Interviewer: The target is the bacterial RNA-binding protein Hfq: MAYPDFNADKPSAKKKGKKSHEKNRKPQDLFLLSARRNRTSVTVFLVNGFQMRGVITGFDSFVVILESDGKQQMLYKHAISTIVPIAAIDLKGAEESEE

The starting design is an antibody Fv, numbered sequentially along each chain: VH: QVQLVQSGAEVKKPGASVKVSCKASGYTFADSLIHWVRQAPGQGLEWMGYIYPRSGDTKYNEKFKGKATMTSDTSASTAYMELSSLRSDDTAVYYCARDSPWINNSLAYWGQGTTVTVSS VL: DIVMTQSPSTLSASVGDRVTITCKASQSIFGNLAWYQQKPGKAPKLLISDASSLQSGVPSRFSGSGSGTEFTLTISSLQPDDFATYFCQQTRLPPLTFGQGTKLEIK

A model of the two together, with the target as the first chain:
Amino acid sequence: MAYPDFNADKPSAKKKGKKSHEKNRKPQDLFLLSARRNRTSVTVFLVNGFQMRGVITGFDSFVVILESDGKQQMLYKHAISTIVPIAAIDLKGAEESEE
Amino acid sequence: QVQLVQSGAEVKKPGASVKVSCKASGYTFADSLIHWVRQAPGQGLEWMGYIYPRSGDTKYNEKFKGKATMTSDTSASTAYMELSSLRSDDTAVYYCARDSPWINNSLAYWGQGTTVTVSS
Amino acid sequence: DIVMTQSPSTLSASVGDRVTITCKASQSIFGNLAWYQQKPGKAPKLLISDASSLQSGVPSRFSGSGSGTEFTLTISSLQPDDFATYFCQQTRLPPLTFGQGTKLEIK
């Protein structure tokens, strides 16, 4: 089946080193993964100035799932201004754990 | 039914210390902040700080750093606040309160208060 | 620290009166304000969160309004059970400071 290649031509290498770090996740992903894994208490500041407190229990590219008192809410990331954990998240340690 | 039950009244001499307890029930203790608030006789409310029981992380009002130490025992669903080097102006009622679900830093659930009296 | 200033410090009123208590923040706290009622010998009771959200079980004669730096608590028709001390608290940033309180007394 195959046929031409997708190599397009372009090559490759440069895209490259950055793409080859896909297991070195972006800081956002490391932050959210660590907060979820450890059930870190966070304060979520919304763009309208209100804030919510809870534990992040899920997320993807567009949303964050926040849980409080056993109940969940889905927040769209573009409605979020800042997420402040109760204690600093160690992004380097989170990356190593994911390994 | 969320409930916070504090330890009984204490009478202490200057220079002593006291440890107030706050036993929680009716919710997942580890996952909600416990705040401590004091009220001197005839005075208003002062926020002292909070603790996150799951991690033990704390935030103190700078006014009470060195005076108050907040801890918790998740297996006993109990928060503690210790006051050291007591002085007469530490005489107050001390409340624990649970952070409200969803509503950051608003305090919907309070203990009954613990009166600490410091006198010679 | 965000300083919260309540006025008046003492308010005398009669049953049936409409009363208002104001709270001013030294900087914007958006809508992050709570109101509490406290009776002698009792723990404070949360009345209103997020400036205007009435807590479950609180009578509808209580209402809150405001945003930014100025906030009000209103009791539309004062009842005997409402004579107490009232506190505002900013809930945006630690230290989570309270206003000095307003004692609501029977005239």
């Amino acid at each position: 089946m195959a046929y031409p290649d997708f190599n397009a031509d372009k090559p490759s290498a440069k895209k490259k080193g950055k793409k080859s770090h896909e297991k070195n996740r972006k800081p956002q992903d490391l932050f959210l993964l660590s907060a979820r894994r450890n059930r870190t208490s966070v304060t979520v500041f919304l763009v309208n100035g209100f804030q919510m407190r809870g534990v992040i229990t899920g997320f993807d590219s567009f949303v964050v799932i926040l849980e409080s008192d056993g109940k969940q809410q889905m927040l769209y990331k573009h409605a979020i201004s800042t997420i402040v954990p109760i204690a600093a998240i160690d992004l380097k340690g989170a990356e190593e754990s994911e390994e | 039914q969320v409930q916070l039950v504090q330890s009984g009244a204490e009478v202490k001499k200057p220079g002593a210390s006291v440890k107030v307890s706050c036993k929680a029930s009716g919710y997942t203790f580890a996952d909600s902040l416990i705040h401590w608030v004091r009220q001197a006789p005839g005075q208003g409310l002062e926020w002292m700080g909070y603790i996150y029981p799951r991690s033990g992380d704390t935030k103190y009002n700078e006014k009470f750093k060195g005076k108050a130490t907040m801890t918790s025992d998740t297996s006993a669903s109990t928060a503690y606040m210790e006051l050291s080097s007591l002085r007469s102006d530490d005489t107050a009622v001390y409340y624990c309160a649970r952070d409200s679900p969803w509503i950051n830093n608003s305090l919907a659930y309070w203990g009954q208060g613990t009166t600490v009296t410091v006198s010679s | 620290d965000i300083v919260m200033t309540q006025s008046p410090s003492t308010l005398s009123a009669s049953v049936g009166d409409r009363v208002t208590i104001t709270c001013k923040a030294s900087q914007s706290i958006f809508g992050n304000l709570a109101w509490y009622q406290q009776k002698p010998g009792k723990a404070p009771k949360l009345l209103i969160s997020d400036a205007s959200s009435l807590q479950s079980g609180v009578p509808s004669r209580f209402s809150g309004s405001g945003s930014g730096t100025e906030f009000t608590l209103t009791i539309s028709s004062l009842q005997p059970d409402d004579f107490a001390t009232y506190f505002c608290q900013q809930t945006r940033l630690p230290p989570l400071t309270f206003g000095q309180g307003t004692k609501l007394e029977i005239k």

How does it sit?

Designer: Every structure and binding verdict here is computed from a modelled interface, not measured. In CDR-H3, heavy-chain W102 lies against target M52, L66 to S68, and K71 to Q73. Heavy-chain N104 hydrogen-bonds to target Q51 and R53, and light-chain N32 also reaches Q51. Heavy-chain Y50 and Y52 rest against target I86, while heavy-chain D31, R98 and D99 form salt bridges with target R39, D69 and R53, respectively. This design is our reference until a variant outranks it.

Interviewer: Does heavy-chain Y52->R with light-chain T91->S leave affinity intact?

Designer: No, predicted affinity drops sharply. In the reference, the tyrosine hydrogen-bonds to the backbone of target R39 and covers T40, S41 and I86, while the threonine only grazes target Q51. The variant has no reliable pose. Losing the ring is a plausible cause, but this step cannot separate the mutations.

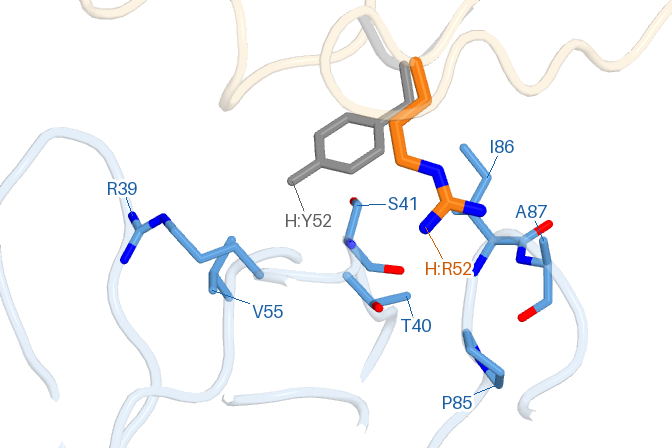
Heavy-chain Y52->R is laid onto the reference pose near target R39, T40, S41 and I86, with the old side chain gray, the new one orange and target residues blue. These views use one predicted model apiece and draw its polar contacts as dashes; the description keeps to bonds found in a majority of the models.

Interviewer: How does light-chain F30->I alter the interaction?

Designer: It leaves the predicted interaction about the same, so the reference stays. The phenylalanine has no consistent contact with the target. Isoleucine touches target G49, but that apparently adds little.

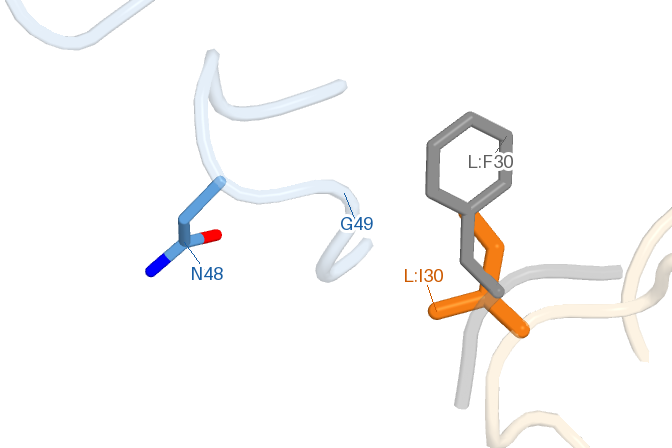
Light-chain F30->I is shown beside target N48 and G49.

Interviewer: Take heavy-chain Y50->D with N104->Y: better binder, worse, or equivalent?

Designer: A far worse binder, as predicted by the model. These mutations replace a ring against target I86 with a charge, and a small partner for target Q51 and R53 with a bulky one. Either could hurt, and there is no dependable pose to inspect.

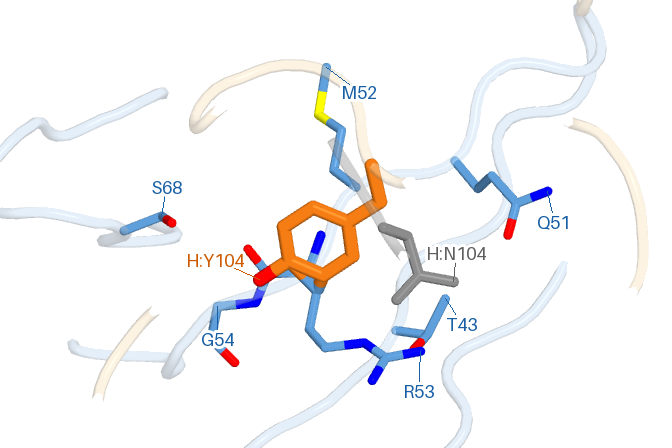
Heavy-chain N104->Y is shown with target T43, Q51, M52 and R53.

Interviewer: Does affinity survive heavy-chain R54->S?

Designer: No, computed affinity falls steeply. The arginine lies against target R39, so removing it might seem to relieve repulsion between like charges. Yet the serine variant cannot be placed with confidence. Perhaps the long side chain's packing outweighs the electrostatic cost.

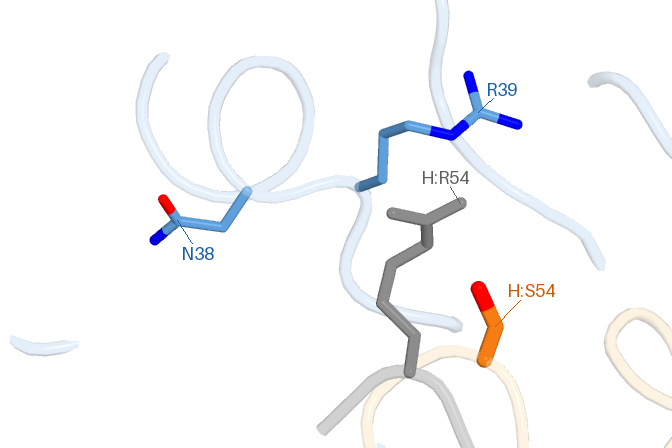
Heavy-chain R54->S appears beside target N38 and R39.

Interviewer: What do heavy-chain W102->E and N104->F together do to the interaction?

Designer: The predicted interaction is greatly diminished, and no convincing pose emerges. Glutamate puts a charge where tryptophan meets the nonpolar target M52 and L66, and phenylalanine lacks the amide that bonds to target Q51 and R53. Both may contribute.

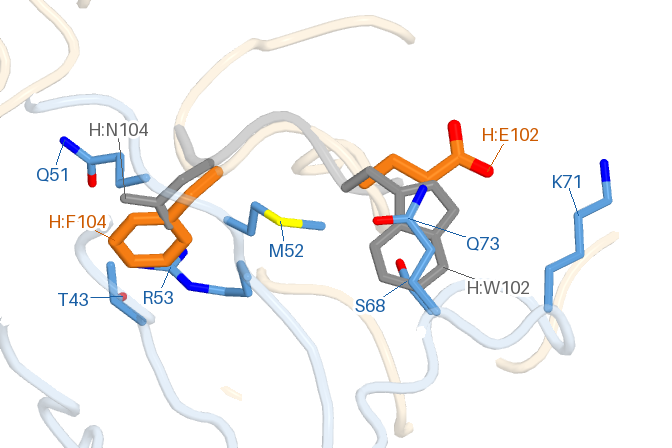
Heavy-chain W102->E and N104->F are laid onto the reference pose near target Q51, M52, R53 and S68.

Interviewer: How does heavy-chain W102->F rate?

Designer: It is a far better predicted binder and becomes the reference. Phenylalanine keeps the same packing partners and the backbone hydrogen bond to target S68, and adds a backbone-to-backbone bond with target R53. Meanwhile, R53 loses its salt bridge to heavy-chain D99 and its hydrogen bond to heavy-chain N105. I infer that a more compact, wholly nonpolar side chain fits this site better.

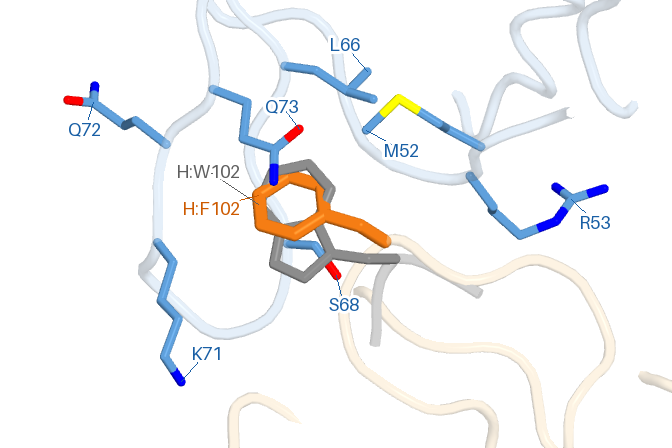
Heavy-chain W102->F is shown among target M52, R53, L66, S68 and K71 to Q73.

Interviewer: Is affinity preserved with heavy-chain Y52->N?

Designer: No, it is predicted to drop a long way, and the pose becomes uncertain. Asparagine can form hydrogen bonds, but is probably too short to replace a tyrosine that reaches the target R39 backbone and spans T40, S41 and I86. Here the loss traces to this position alone.

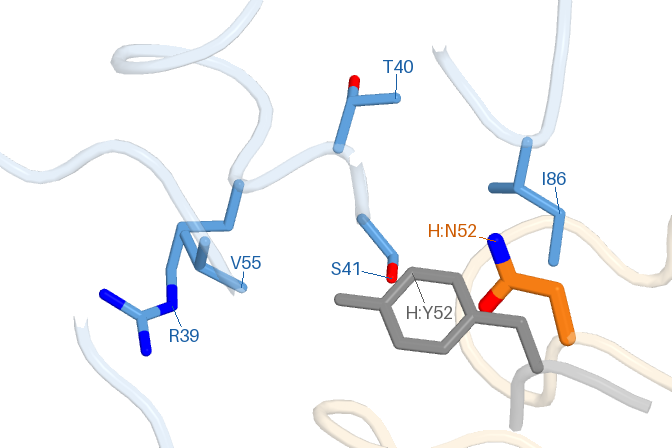
Heavy-chain Y52->N appears with target R39, T40, S41 and I86.

Interviewer: How does heavy-chain Y50->F with light-chain G31->D change the interaction?

Designer: The modelled interaction is much weaker. Both positions go from glancing contact to packing, phenylalanine against target I86 and aspartate against target F50. However, light-chain D50 loses its own contact with F50, and hydrogen bonds disappear between light-chain N32 and target G49, and between light-chain R92 and target Q51. Replacing glycine may displace the light chain, though neither mutation is tested alone.

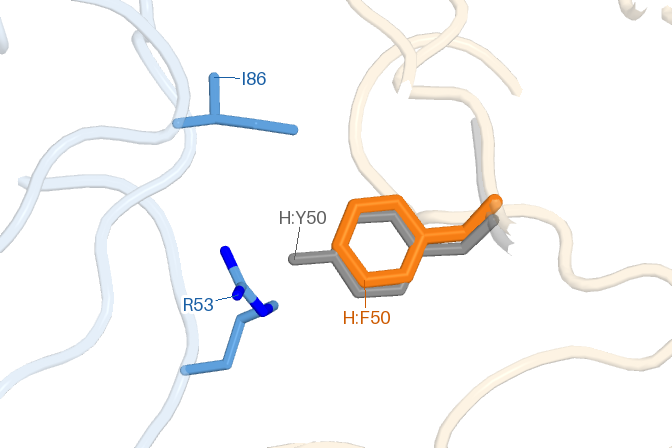
Heavy-chain Y50->F is shown near target R53 and I86.

Interviewer: Is heavy-chain N105->R better, worse, or equivalent?

Designer: Far worse in the prediction. Asparagine only brushes target Q51, whereas arginine hydrogen-bonds to target T43 and Q51, and the heavy-chain D99 salt bridge returns. But heavy-chain F102 loses its backbone bonds to target R53 and S68, and heavy-chain N104 loses its bond to R53. The long side chain seems to gain its contacts by unseating the loop.

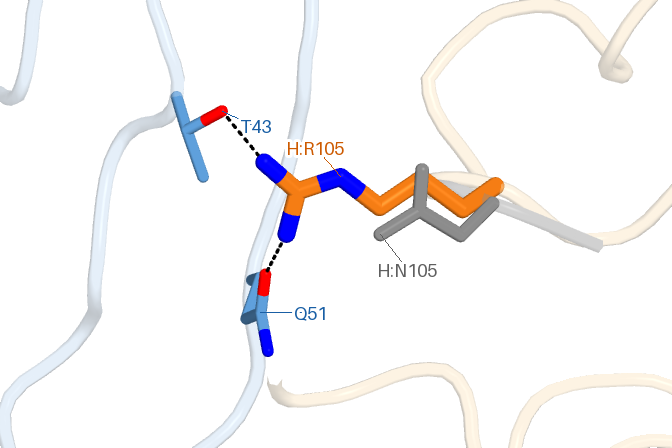
Heavy-chain N105->R appears beside target T43 and Q51.

Interviewer: Does heavy-chain S32->Q leave affinity unchanged?

Designer: No, predicted affinity actually increases, and this becomes the reference. Serine makes no lasting target contact, while glutamine hydrogen-bonds to target S68. Its extra length probably carries a polar group across a gap that serine cannot span.

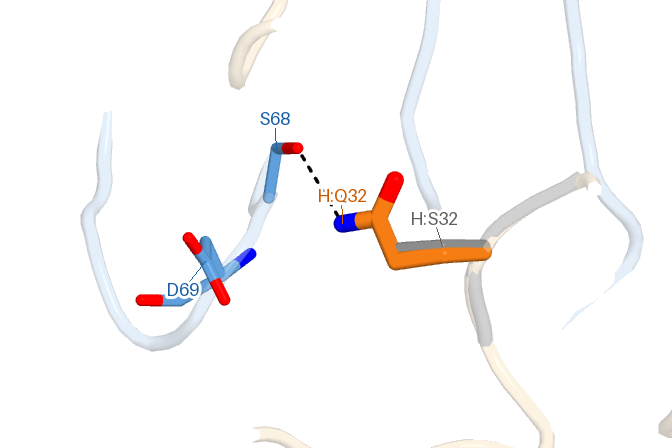
Heavy-chain S32->Q is shown with target S68 and D69.

Interviewer: What effect does heavy-chain F102->Y have on the interaction?

Designer: The computed interaction is greatly diminished. Tyrosine retains the phenylalanine's contacts and adds hydrogen bonds to the backbone of target K71, Q72 and Q73, while light-chain R92 gains contact with target F45. These contacts do not explain the loss. Possibly, stripping water from the hydroxyl costs more than its new bonds repay.

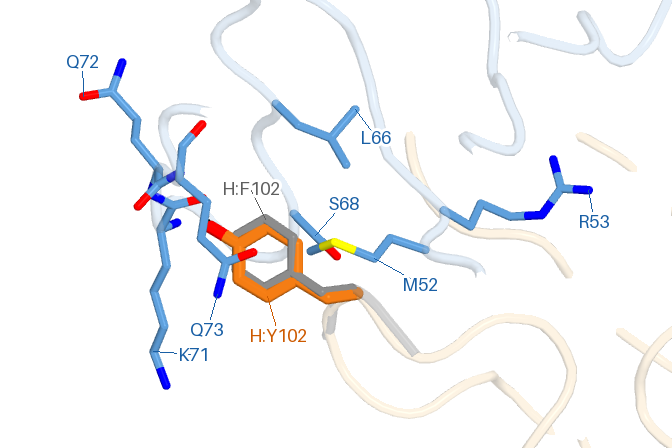
Heavy-chain F102->Y appears among target M52, L66 and K71 to Q73.

Interviewer: How do you evaluate heavy-chain L33->M?

Designer: A worse predicted binder. Leucine rests against target R53, and methionine keeps that contact while also reaching target I86. The contacts offer no clear reason, although holding a more flexible side chain still may carry a cost.

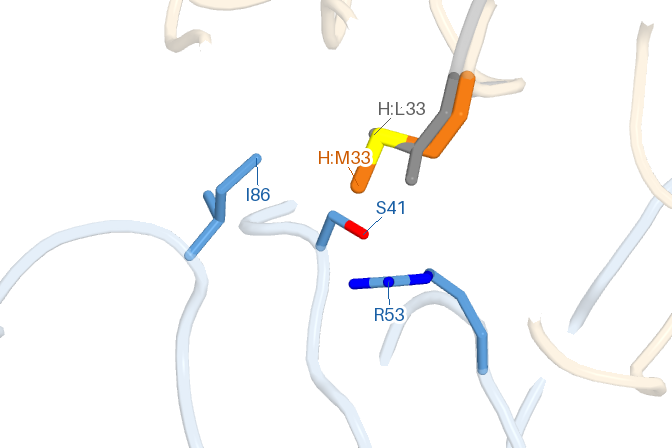
Heavy-chain L33->M is shown near target S41, R53 and I86.

Interviewer: Does affinity hold with heavy-chain N104->F on its own?

Designer: No, modelled affinity drops sharply. The ring lies against target T43, Q51 and R53, but gives up asparagine's hydrogen bonds to Q51 and R53. Heavy-chain F102 also loses its backbone bond to target S68, which suggests that bulk here disturbs the neighbouring part of the loop.

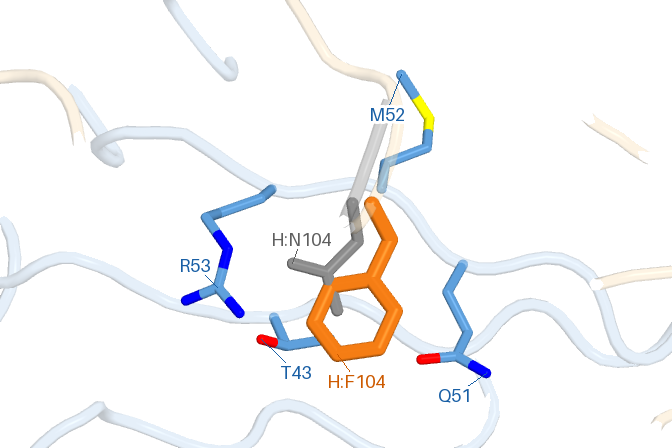
Heavy-chain N104->F appears with target T43, Q51, M52 and R53.

Interviewer: How does heavy-chain F102->W alter the interaction in this reference?

Designer: The predicted interaction is much diminished, matching the earlier comparison of these residues. Tryptophan loses contact with target E67 but keeps the backbone bonds to target R53 and S68. The R53 bond alone therefore cannot account for phenylalanine's advantage, and side-chain fit seems the likelier reason.

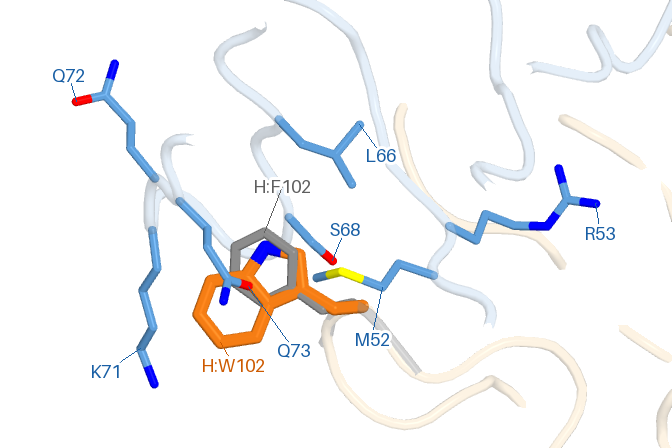
Heavy-chain F102->W is shown among target M52, R53, L66 and S68.

Interviewer: Consider heavy-chain N104->A with light-chain F30->I: better, worse, or equivalent?

Designer: A better predicted binder, and both mutations enter the reference. Alanine still nestles against target Q51 and R53, exchanging asparagine's hydrogen bonds for a backbone-to-backbone bond with Q51. Isoleucine again touches target G49. Heavy-chain Q32 gains a hydrogen bond to target D69, and heavy-chain D99 and N105 recover their links to target R53.

Since the light-chain mutation alone changes little in the starting design, alanine may matter more, perhaps by letting the loop settle. It is never tested alone, however, so the gain belongs to the pair.

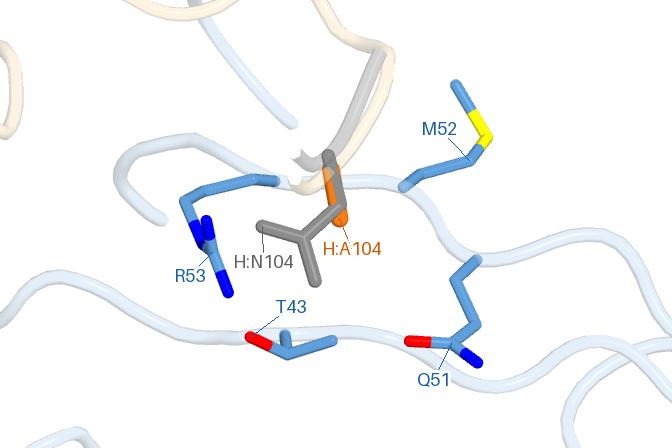
Heavy-chain N104->A appears beside target T43, Q51, M52 and R53.

Interviewer: Does heavy-chain F102->L leave affinity intact?

Designer: Yes, predicted affinity is about the same, and the reference keeps phenylalanine. Leucine retains the backbone bonds and the packing against target M52, L66, E67, S68 and K71, but no longer reaches Q72 or Q73. Heavy-chain Q32 loses its bond to target D69. New packing may compensate, with heavy-chain R98 against target D69 and heavy-chain P101 against target S68 and K71. An aromatic ring appears unnecessary here.

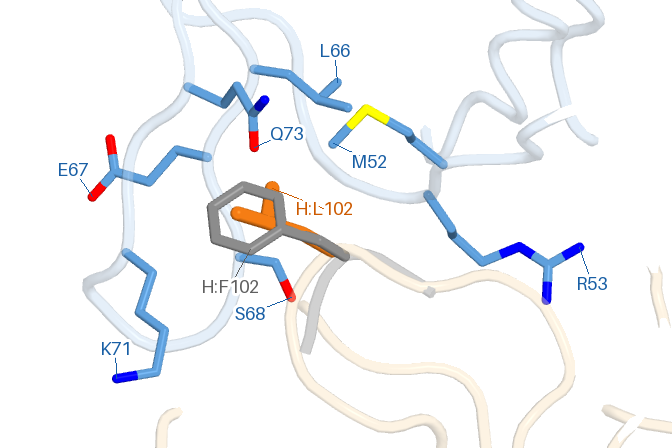
Heavy-chain F102->L is shown among target M52, L66, E67, S68 and K71.

Interviewer: Which design comes out best overall?

Designer: The one with heavy-chain S32->Q, W102->F and N104->A plus light-chain F30->I, which is predicted to bind far better than the start: VH: QVQLVQSGAEVKKPGASVKVSCKASGYTFADQLIHWVRQAPGQGLEWMGYIYPRSGDTKYNEKFKGKATMTSDTSASTAYMELSSLRSDDTAVYYCARDSPFIANSLAYWGQGTTVTVSS VL: DIVMTQSPSTLSASVGDRVTITCKASQSIIGNLAWYQQKPGKAPKLLISDASSLQSGVPSRFSGSGSGTEFTLTISSLQPDDFATYFCQQTRLPPLTFGQGTKLEIK

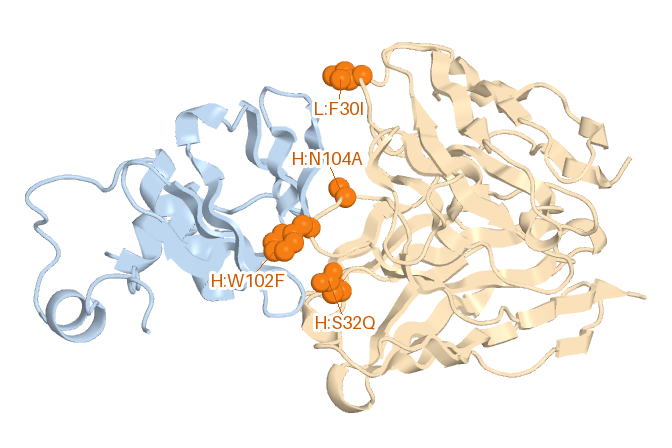
The whole final complex shows the target in pale blue and the binder in pale orange, with side chains that differ from the start as orange spheres.

Interviewer: What does this target want from a binder?

Designer: The predictions favor a CDR-H3 whose backbone hydrogen-bonds to target Q51, R53 and S68. Heavy-chain position 102 does best with a compact nonpolar side chain, phenylalanine or leucine, against target M52 and L66. Heavy-chain 104 favors a small residue, with alanine doing well alongside light-chain I30, and glutamine at heavy-chain 32 supplies polar reach toward target S68 and D69.

They also favor keeping heavy-chain Y52 and R54 against the target loop around R39, and heavy-chain L33 and N105 beside target R53. The best design has salt bridges to target R39, R53 and D69 and light-chain contacts along target G49 to Q51, though most of these are not tested individually.

The substitutions to avoid are tryptophan or tyrosine at heavy-chain 102, an aromatic ring at 104, arginine at 105, methionine at 33 and short polar replacements at 52 or 54. Extra contacts do not guarantee better predicted binding, especially when they come at the expense of the loop's backbone bonds.